Student: The target is a PqqD family protein from Bacillaceae: MNIKLNKDLIVFEEDEEILLINMKENTFHSLDSISSIIWNKIEEYKQVDDVIKFISENSDGEKKIIRKDITEFIYNLEKVGVIEIDEKV

The starting nanobody is: QVQLVESGGGLVQPGGSLRLSCAASGFSLSSSDFLAMGWFRQAPGQGLEAVAAILGSSDRTYYADSVKGRFTISRDNSKNTLYLQMNSLRAEDTAVYYCAARRRRRGYLSTGFDYWGQGTLVTVSS

Backbone model:
Amino acid sequence: MNIKLNKDLIVFEEDEEILLINMKENTFHSLDSISSIIWNKIEEYKQVDDVIKFISENSDGEKKIIRKDITEFIYNLEKVGVIEIDEKV
Amino acid sequence: QVQLVESGGGLVQPGGSLRLSCAASGFSLSSSDFLAMGWFRQAPGQGLEAVAAILGSSDRTYYADSVKGRFTISRDNSKNTLYLQMNSLRAEDTAVYYCAARRRRRGYLSTGFDYWGQGTLVTVSS
Repeated sequence: MNIKLNKDLIVFEEDEEILLINMKENTFHSLDSISSIIWNKIEEYKQVDDVIKFISENSDGEKKIIRKDITEFIYNLEKVGVIEIDEKV
Repeated sequence: QVQLVESGGGLVQPGGSLRLSCAASGFSLSSSDFLAMGWFRQAPGQGLEAVAAILGSSDRTYYADSVKGRFTISRDNSKNTLYLQMNSLRAEDTAVYYCAARRRRRGYLSTGFDYWGQGTLVTVSS
């Protein structure tokens, strides 16, 4: 699954939090410090499975629950128009 | 408890200038809890359009393409007030202008603005 960032997205980081802004779509979103870490890997890997693998391998929780939570977060980013996911499976 | 009050709208000729003000009460623009403020507008028969935004402690600003180079967003923390300087006004800038404020929220993904003013009308007409 490949991830494409919305071409009009503005990404601004301050104090371990990220703002995601699209002036054309009139959207403003914020990510807390935990989801900002996930976002940084989304930007780096642009691949769903690579992001989930990294977070799962670097977290202390149950891996099945972590995979579920990260997957839901990534789909919520697509739902609000910040990213596009190719082949949603 | 939290209020945003816009002022400075009115009738102006094309090429003219106006400065809009948004006085905030019930929270501080200098607070570490403050995240962003913005100006939005709604022209007759149109949806809401983001015009300009200013972010927290960094004073980072962003503008819609239609106003870039003509409008300037700024704030004065000592007066707890957000400004929009509008220069080189055009007929298409005619709209009701709203200010909005965003506080930090809990959660992995949080959307939108928390507080909105009631708006101030700007009419650009010869």

Tutor: Every structure and binding effect we discuss is a computed prediction, not a measurement.

Student: The binder's Arg102, in CDR3, hydrogen-bonds to target Ser30. Can I order Arg102Met without worrying about losing binding?

Tutor: Yes, predicted binding improves, making this mutant the current lead. Methionine lies against target Leu19, Phe28, His29 and Ser30. This partly greasy patch probably prefers close packing to a charge.

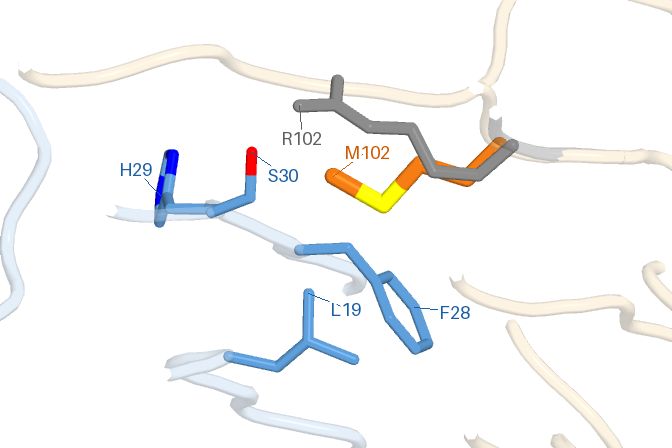
Arg102Met, with the old side chain gray, the new one orange, and target Leu19, Phe28, His29 and Ser30 blue. In every panel, a dashed line is a polar contact in that particular model; the discussion ignores those that don't recur across predictions.

Student: CDR3's Arg104 forms a salt bridge with target Glu17. Gain, loss or no change from Arg104Phe?

Tutor: A predicted loss. Phenylalanine only grazes that glutamate, and binder Met102 loses some packing. An uncharged ring presumably cannot replace the charge pair.

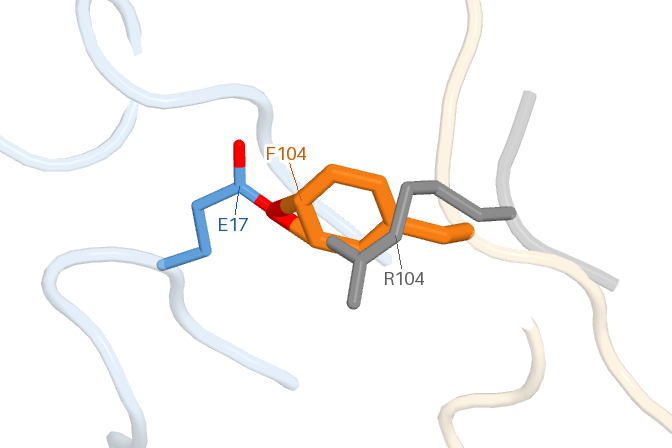
Arg104Phe beside target Glu17.

Student: In CDR3, Tyr108 contacts target Ile34, Ser35 and Phe73, while Thr111 hydrogen-bonds to target His29. True or false: Tyr108His with Thr111Gly would outperform the current lead.

Tutor: False, it is predicted to underperform. Histidine hydrogen-bonds to target Asp32 and Ser35 but leaves Ile34, and glycine loses the bond to target His29. Either change could be responsible.

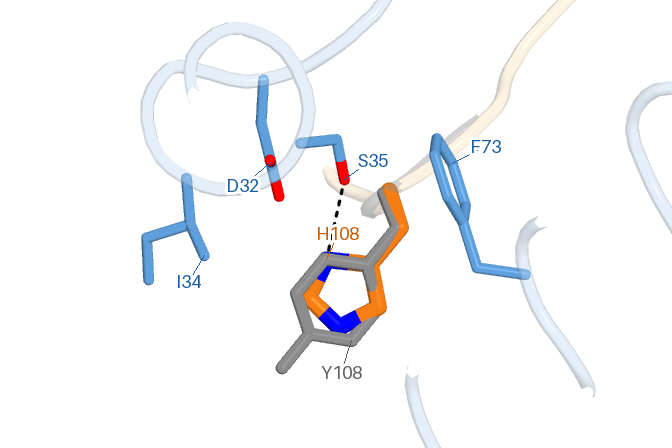
Tyr108His among target Asp32, Ile34, Ser35 and Phe73.

Student: CDR2's Ser57 hydrogen-bonds to target Glu14, and the lead retains Tyr108. Can I order Ser57Arg with Tyr108Arg without losing binding?

Tutor: Yes, binding is expected to improve, and this becomes the current lead. Binder Arg57 forms a salt bridge with target Asp15. Binder Arg108 forms one with target Asp69, stays against Phe73 and bonds backbone to backbone with Asp32. Matching these acidic patches likely helps, though the credit cannot be divided.

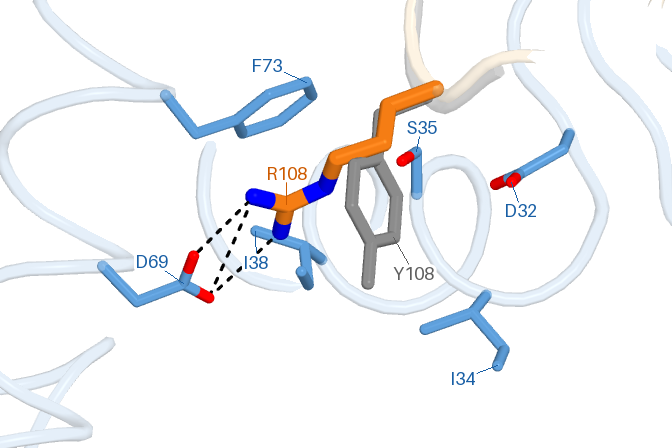
Tyr108Arg near target Asp32, Asp69 and Phe73.

Student: CDR2's Gly56 brushes target Phe12 and Glu14, and binder Thr111 bonds to target His29. Gain, loss or no change from Gly56Ile with Thr111Glu?

Tutor: A large predicted loss. Isoleucine finds no lasting partner, and glutamate touches the histidine without hydrogen-bonding. Binder Arg57 and Ser58 each lose a bond to target Glu14, suggesting that CDR2 shifts.

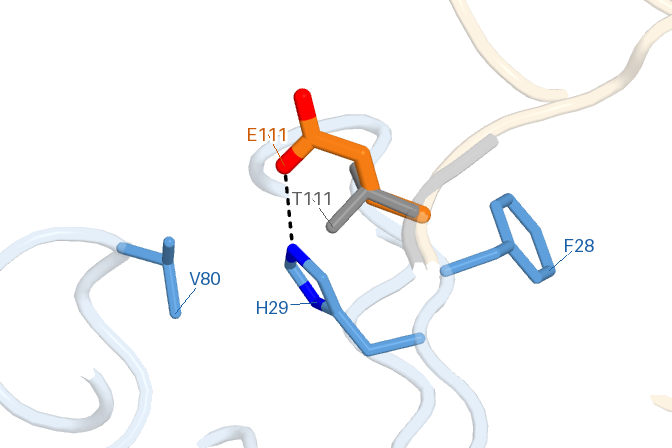
Thr111Glu near target Phe28, His29 and Val80.

Student: CDR3's Leu109 nestles among target His29, Leu31, Asn76, Leu77 and Val80. True or false: Leu109Thr would bind better than the current lead.

Tutor: False, modelled binding is far worse. Of those contacts, only target Leu31 remains. Threonine is probably too short and polar for this largely hydrophobic pocket between strand and helix.

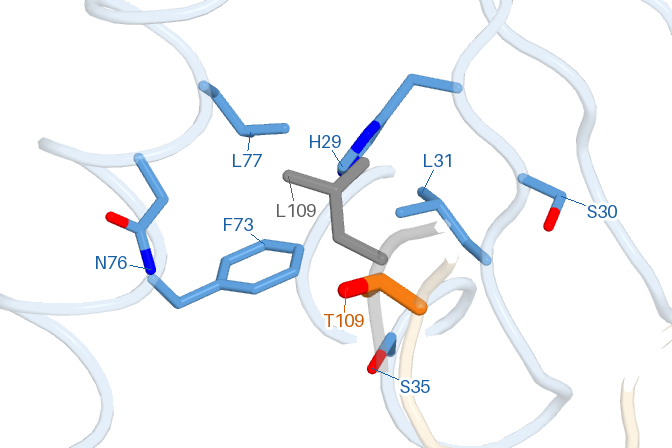
Leu109Thr near target His29, Leu31, Asn76 and Leu77.

Student: Binder Gly56 skims the target, while Arg57 holds target Glu14 and Asp15. Can I safely order Gly56Arg with Arg57Lys?

Tutor: No, predicted binding drops. Lysine keeps the salt bridge to target Asp15, but the new arginine engages nothing consistently. Binder Leu55 leaves target Ile21, as in the mutant containing Gly56Ile, again suggesting a disturbed loop.

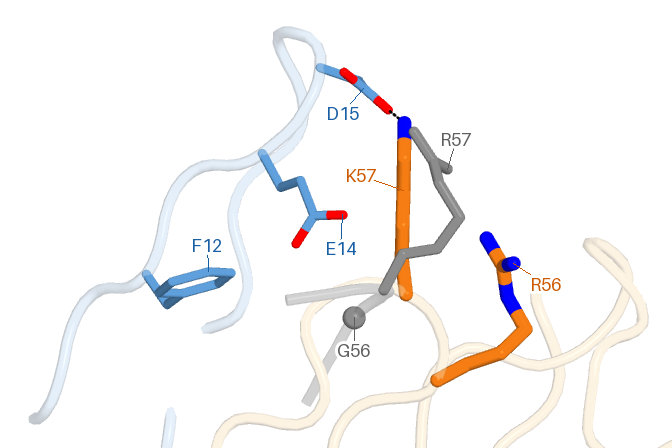
Gly56Arg and Arg57Lys beside target Phe12, Glu14 and Asp15.

Student: CDR3's Gly112 bonds backbone to backbone with target Phe28. Gain, loss or no change from Gly112Phe?

Tutor: A large computed loss. The bond disappears, leaving only a glancing contact. Having no side chain probably lets glycine approach the target's strand closely enough to pair.

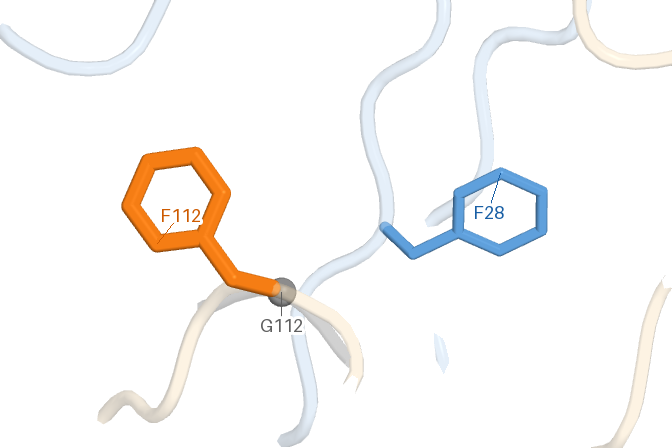
Gly112Phe beside target Phe28.

Student: Binder Met102 covers target Leu19, Phe28, His29 and Ser30. True or false: Met102Tyr would outperform the current lead.

Tutor: False, they are predicted to tie, so methionine stays. Tyrosine gives up target Leu19 but still covers Phe28 and His29, and hydrogen-bonds to Ser30. The new bonds may offset the lost packing.

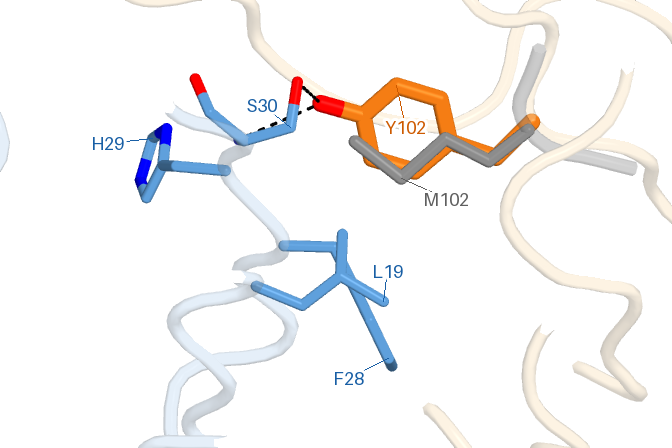
Met102Tyr among target Leu19, Phe28, His29 and Ser30.

Student: Binder Gly56 hardly reaches target Phe12 and Glu14. Can I order Gly56Tyr alone without worrying?

Tutor: No, binding is expected to fall. The ring gains no stable contact, binder Leu55 again leaves target Ile21, and binder Arg57 and Ser58 lose their backbone bonds to target Glu14. Glycine likely permits a loop shape that positions its neighbours.

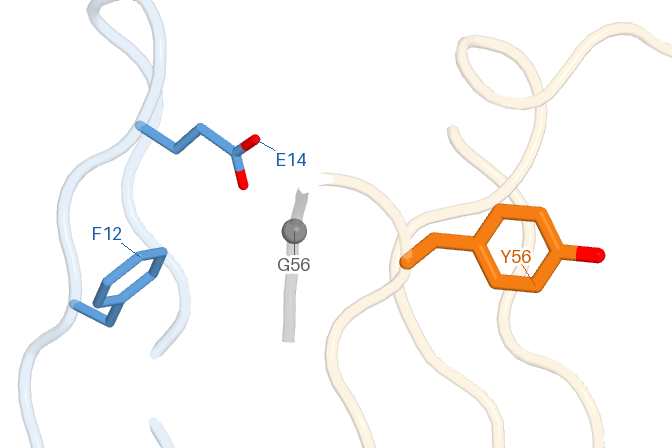
Gly56Tyr near target Phe12 and Glu14.

Student: CDR1's Leu35 rests on target Leu19, and CDR3's Phe113 on target Phe28. Gain, loss or no change from Leu35Thr with Phe113Leu?

Tutor: Essentially no change in predicted binding, so the lead stands. Both smaller residues keep their partners, which suggests some freedom in size here.

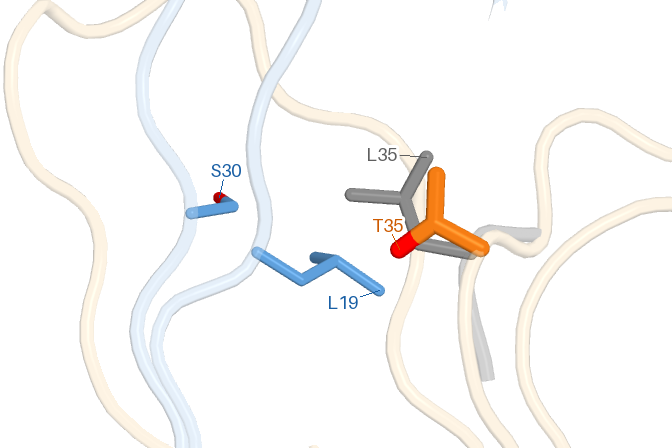
Leu35Thr near target Leu19 and Ser30.

Student: In CDR2, Arg60 leans on target Phe12, which binder Gly56 just brushes. True or false: Gly56Ser with Arg60Ser would beat the current lead.

Tutor: False, computed binding is weaker. Binder Ser60 scarcely reaches that ring, and Ser56 has no regular partner. The backbone bonds to target Glu14 vanish again, so even a small replacement for glycine may upset the loop, although either change could contribute.

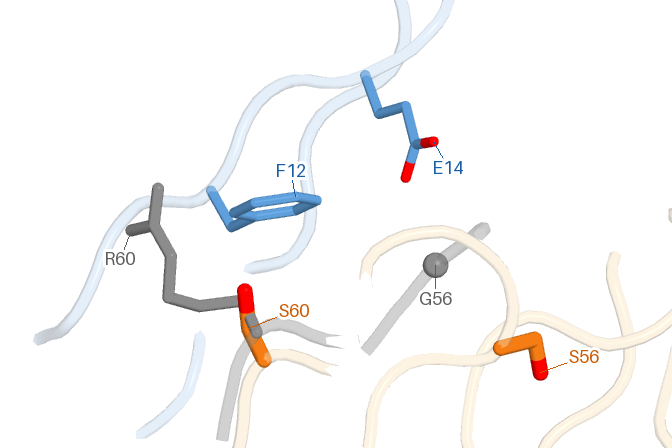
Gly56Ser and Arg60Ser near target Phe12 and Glu14.

Student: CDR2's Asp59 has no persistent target contact, and CDR3's Gly107 grazes target Asp32. Can I order Asp59Gly with Gly107Pro without sacrificing binding?

Tutor: Yes, predicted binding improves, and this becomes the current lead. Neither position gains contacts that explain it, though binder Arg104 adds a salt bridge to target Glu14. Proline may stiffen CDR3, or removing aspartate may ease repulsion from the acidic target.

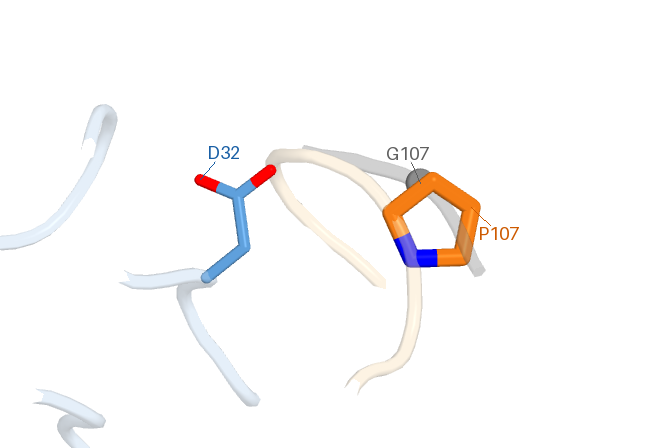
Gly107Pro beside target Asp32.

Student: CDR2's Leu55 sits against target Phe12, Leu19 and Ile21, and binder Gly112 pairs with target Phe28. Gain, loss or no change from Leu55Asp with Gly112Leu?

Tutor: A large predicted loss, with the binder's placement too uncertain to describe contacts. Aspartate would put charge on a greasy patch, and leucine could obstruct backbone pairing. Either might suffice.

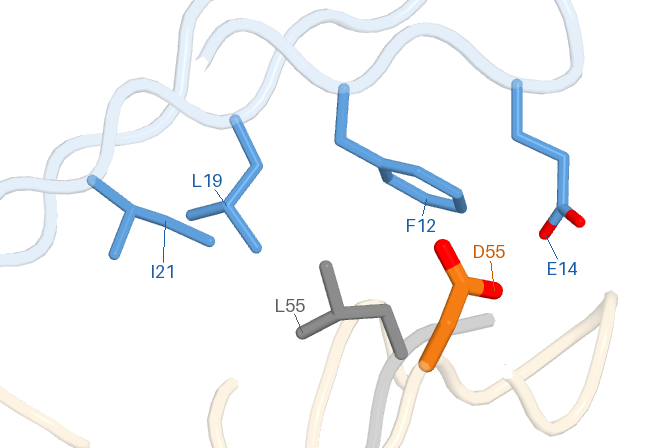
Leu55Asp, laid onto the earlier design's pose, near target Phe12, Glu14, Leu19 and Ile21.

Student: CDR1's Ala36 lightly touches target Leu19, and CDR3's Arg106 hydrogen-bonds to target Ser30. True or false: Ala36Ile with Arg106His would outperform the current lead.

Tutor: False, it is modelled to bind far worse. Histidine loses the bond. Isoleucine reaches target Ile21 and Phe28, but binder Leu55 and Ala53 respectively lose those same partners. Crowding, the missing bond or both may be responsible.

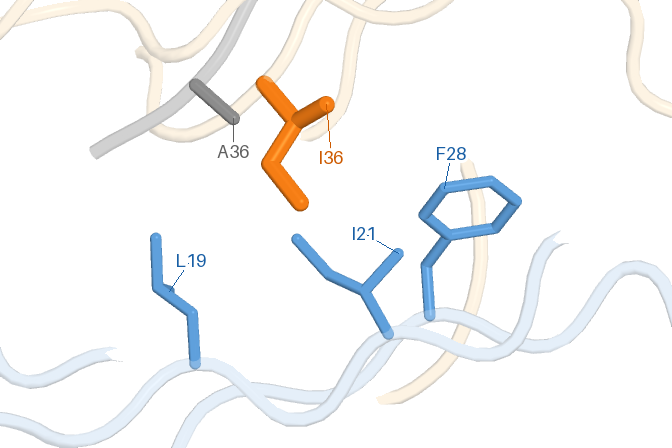
Ala36Ile among target Leu19, Ile21 and Phe28.

Student: Binder Leu35 now touches target Phe12 and Leu19. Can I order Leu35Tyr without losing binding?

Tutor: Yes, predicted binding holds steady, though the lead keeps leucine. Tyrosine retains both contacts and hydrogen-bonds to the backbone of target Glu17 and Ile18. Binder Arg104 loses its salt bridge to that glutamate, perhaps cancelling the benefit.

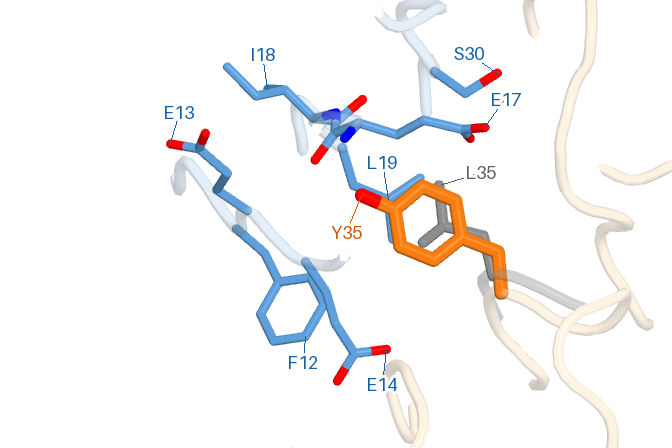
Leu35Tyr near target Phe12, Glu17, Ile18 and Leu19.

Student: In CDR3, Arg104 pairs with target Glu14 and Glu17, and Ser110 bonds backbone to backbone with target Ser30. Gain, loss or no change from Arg104His with Ser110Ile?

Tutor: A large computed loss, with no trustworthy bound arrangement to inspect. Mostly neutral histidine would likely forfeit the salt bridges, and branched isoleucine might hinder backbone pairing.

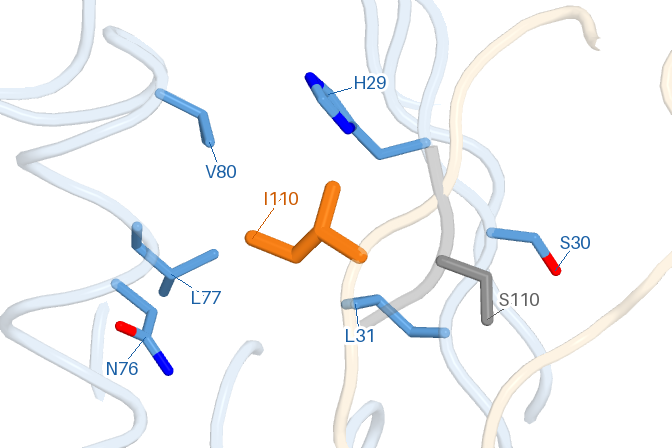
Ser110Ile near target His29, Ser30 and Leu31.

Student: Which design is best overall?

Tutor: The one carrying Ser57Arg, Asp59Gly, Arg102Met, Gly107Pro and Tyr108Arg. It is predicted to bind far better than the start, with a confidently modelled interface.

Its sequence is: QVQLVESGGGLVQPGGSLRLSCAASGFSLSSSDFLAMGWFRQAPGQGLEAVAAILGRSGRTYYADSVKGRFTISRDNSKNTLYLQMNSLRAEDTAVYYCAAMRRRRPRLSTGFDYWGQGTLVTVSS

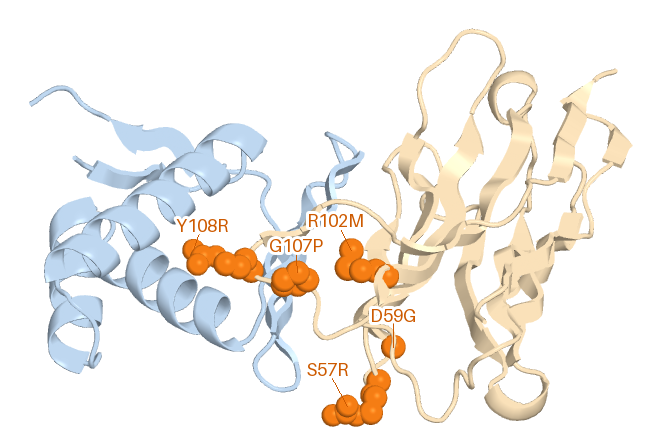
The final complex, with the target pale blue, the binder pale orange and side chains that differ from the start as orange spheres.

Student: What does this target want from a binder?

Tutor: The predictions favor a hydrophobic centre flanked by positive charge. Binder Leu109 fills the pocket between strand and helix, methionine or tyrosine at 102 covers target Phe28 and His29, and binder Leu55 meets target Phe12, Leu19 and Ile21. Binder arginines at 57 and 104 face the target's Glu14, Asp15 and Glu17 cluster, while another at 108 reaches target Asp69.

They also favor preserving the binder's loop geometry: Ser110 and Gly112 pairing with the target's strand, glycine at 56, and Gly59 together with Pro107. Position 35 tolerates varied side chains. Avoid replacing Gly56, adding bulk at 112, putting a short polar residue at 109 or removing the charge at 104. Be wary too of charge at 55, bulk at 36 or 110, and losing the hydrogen bonds at 106 or 111, though that evidence comes only from paired changes.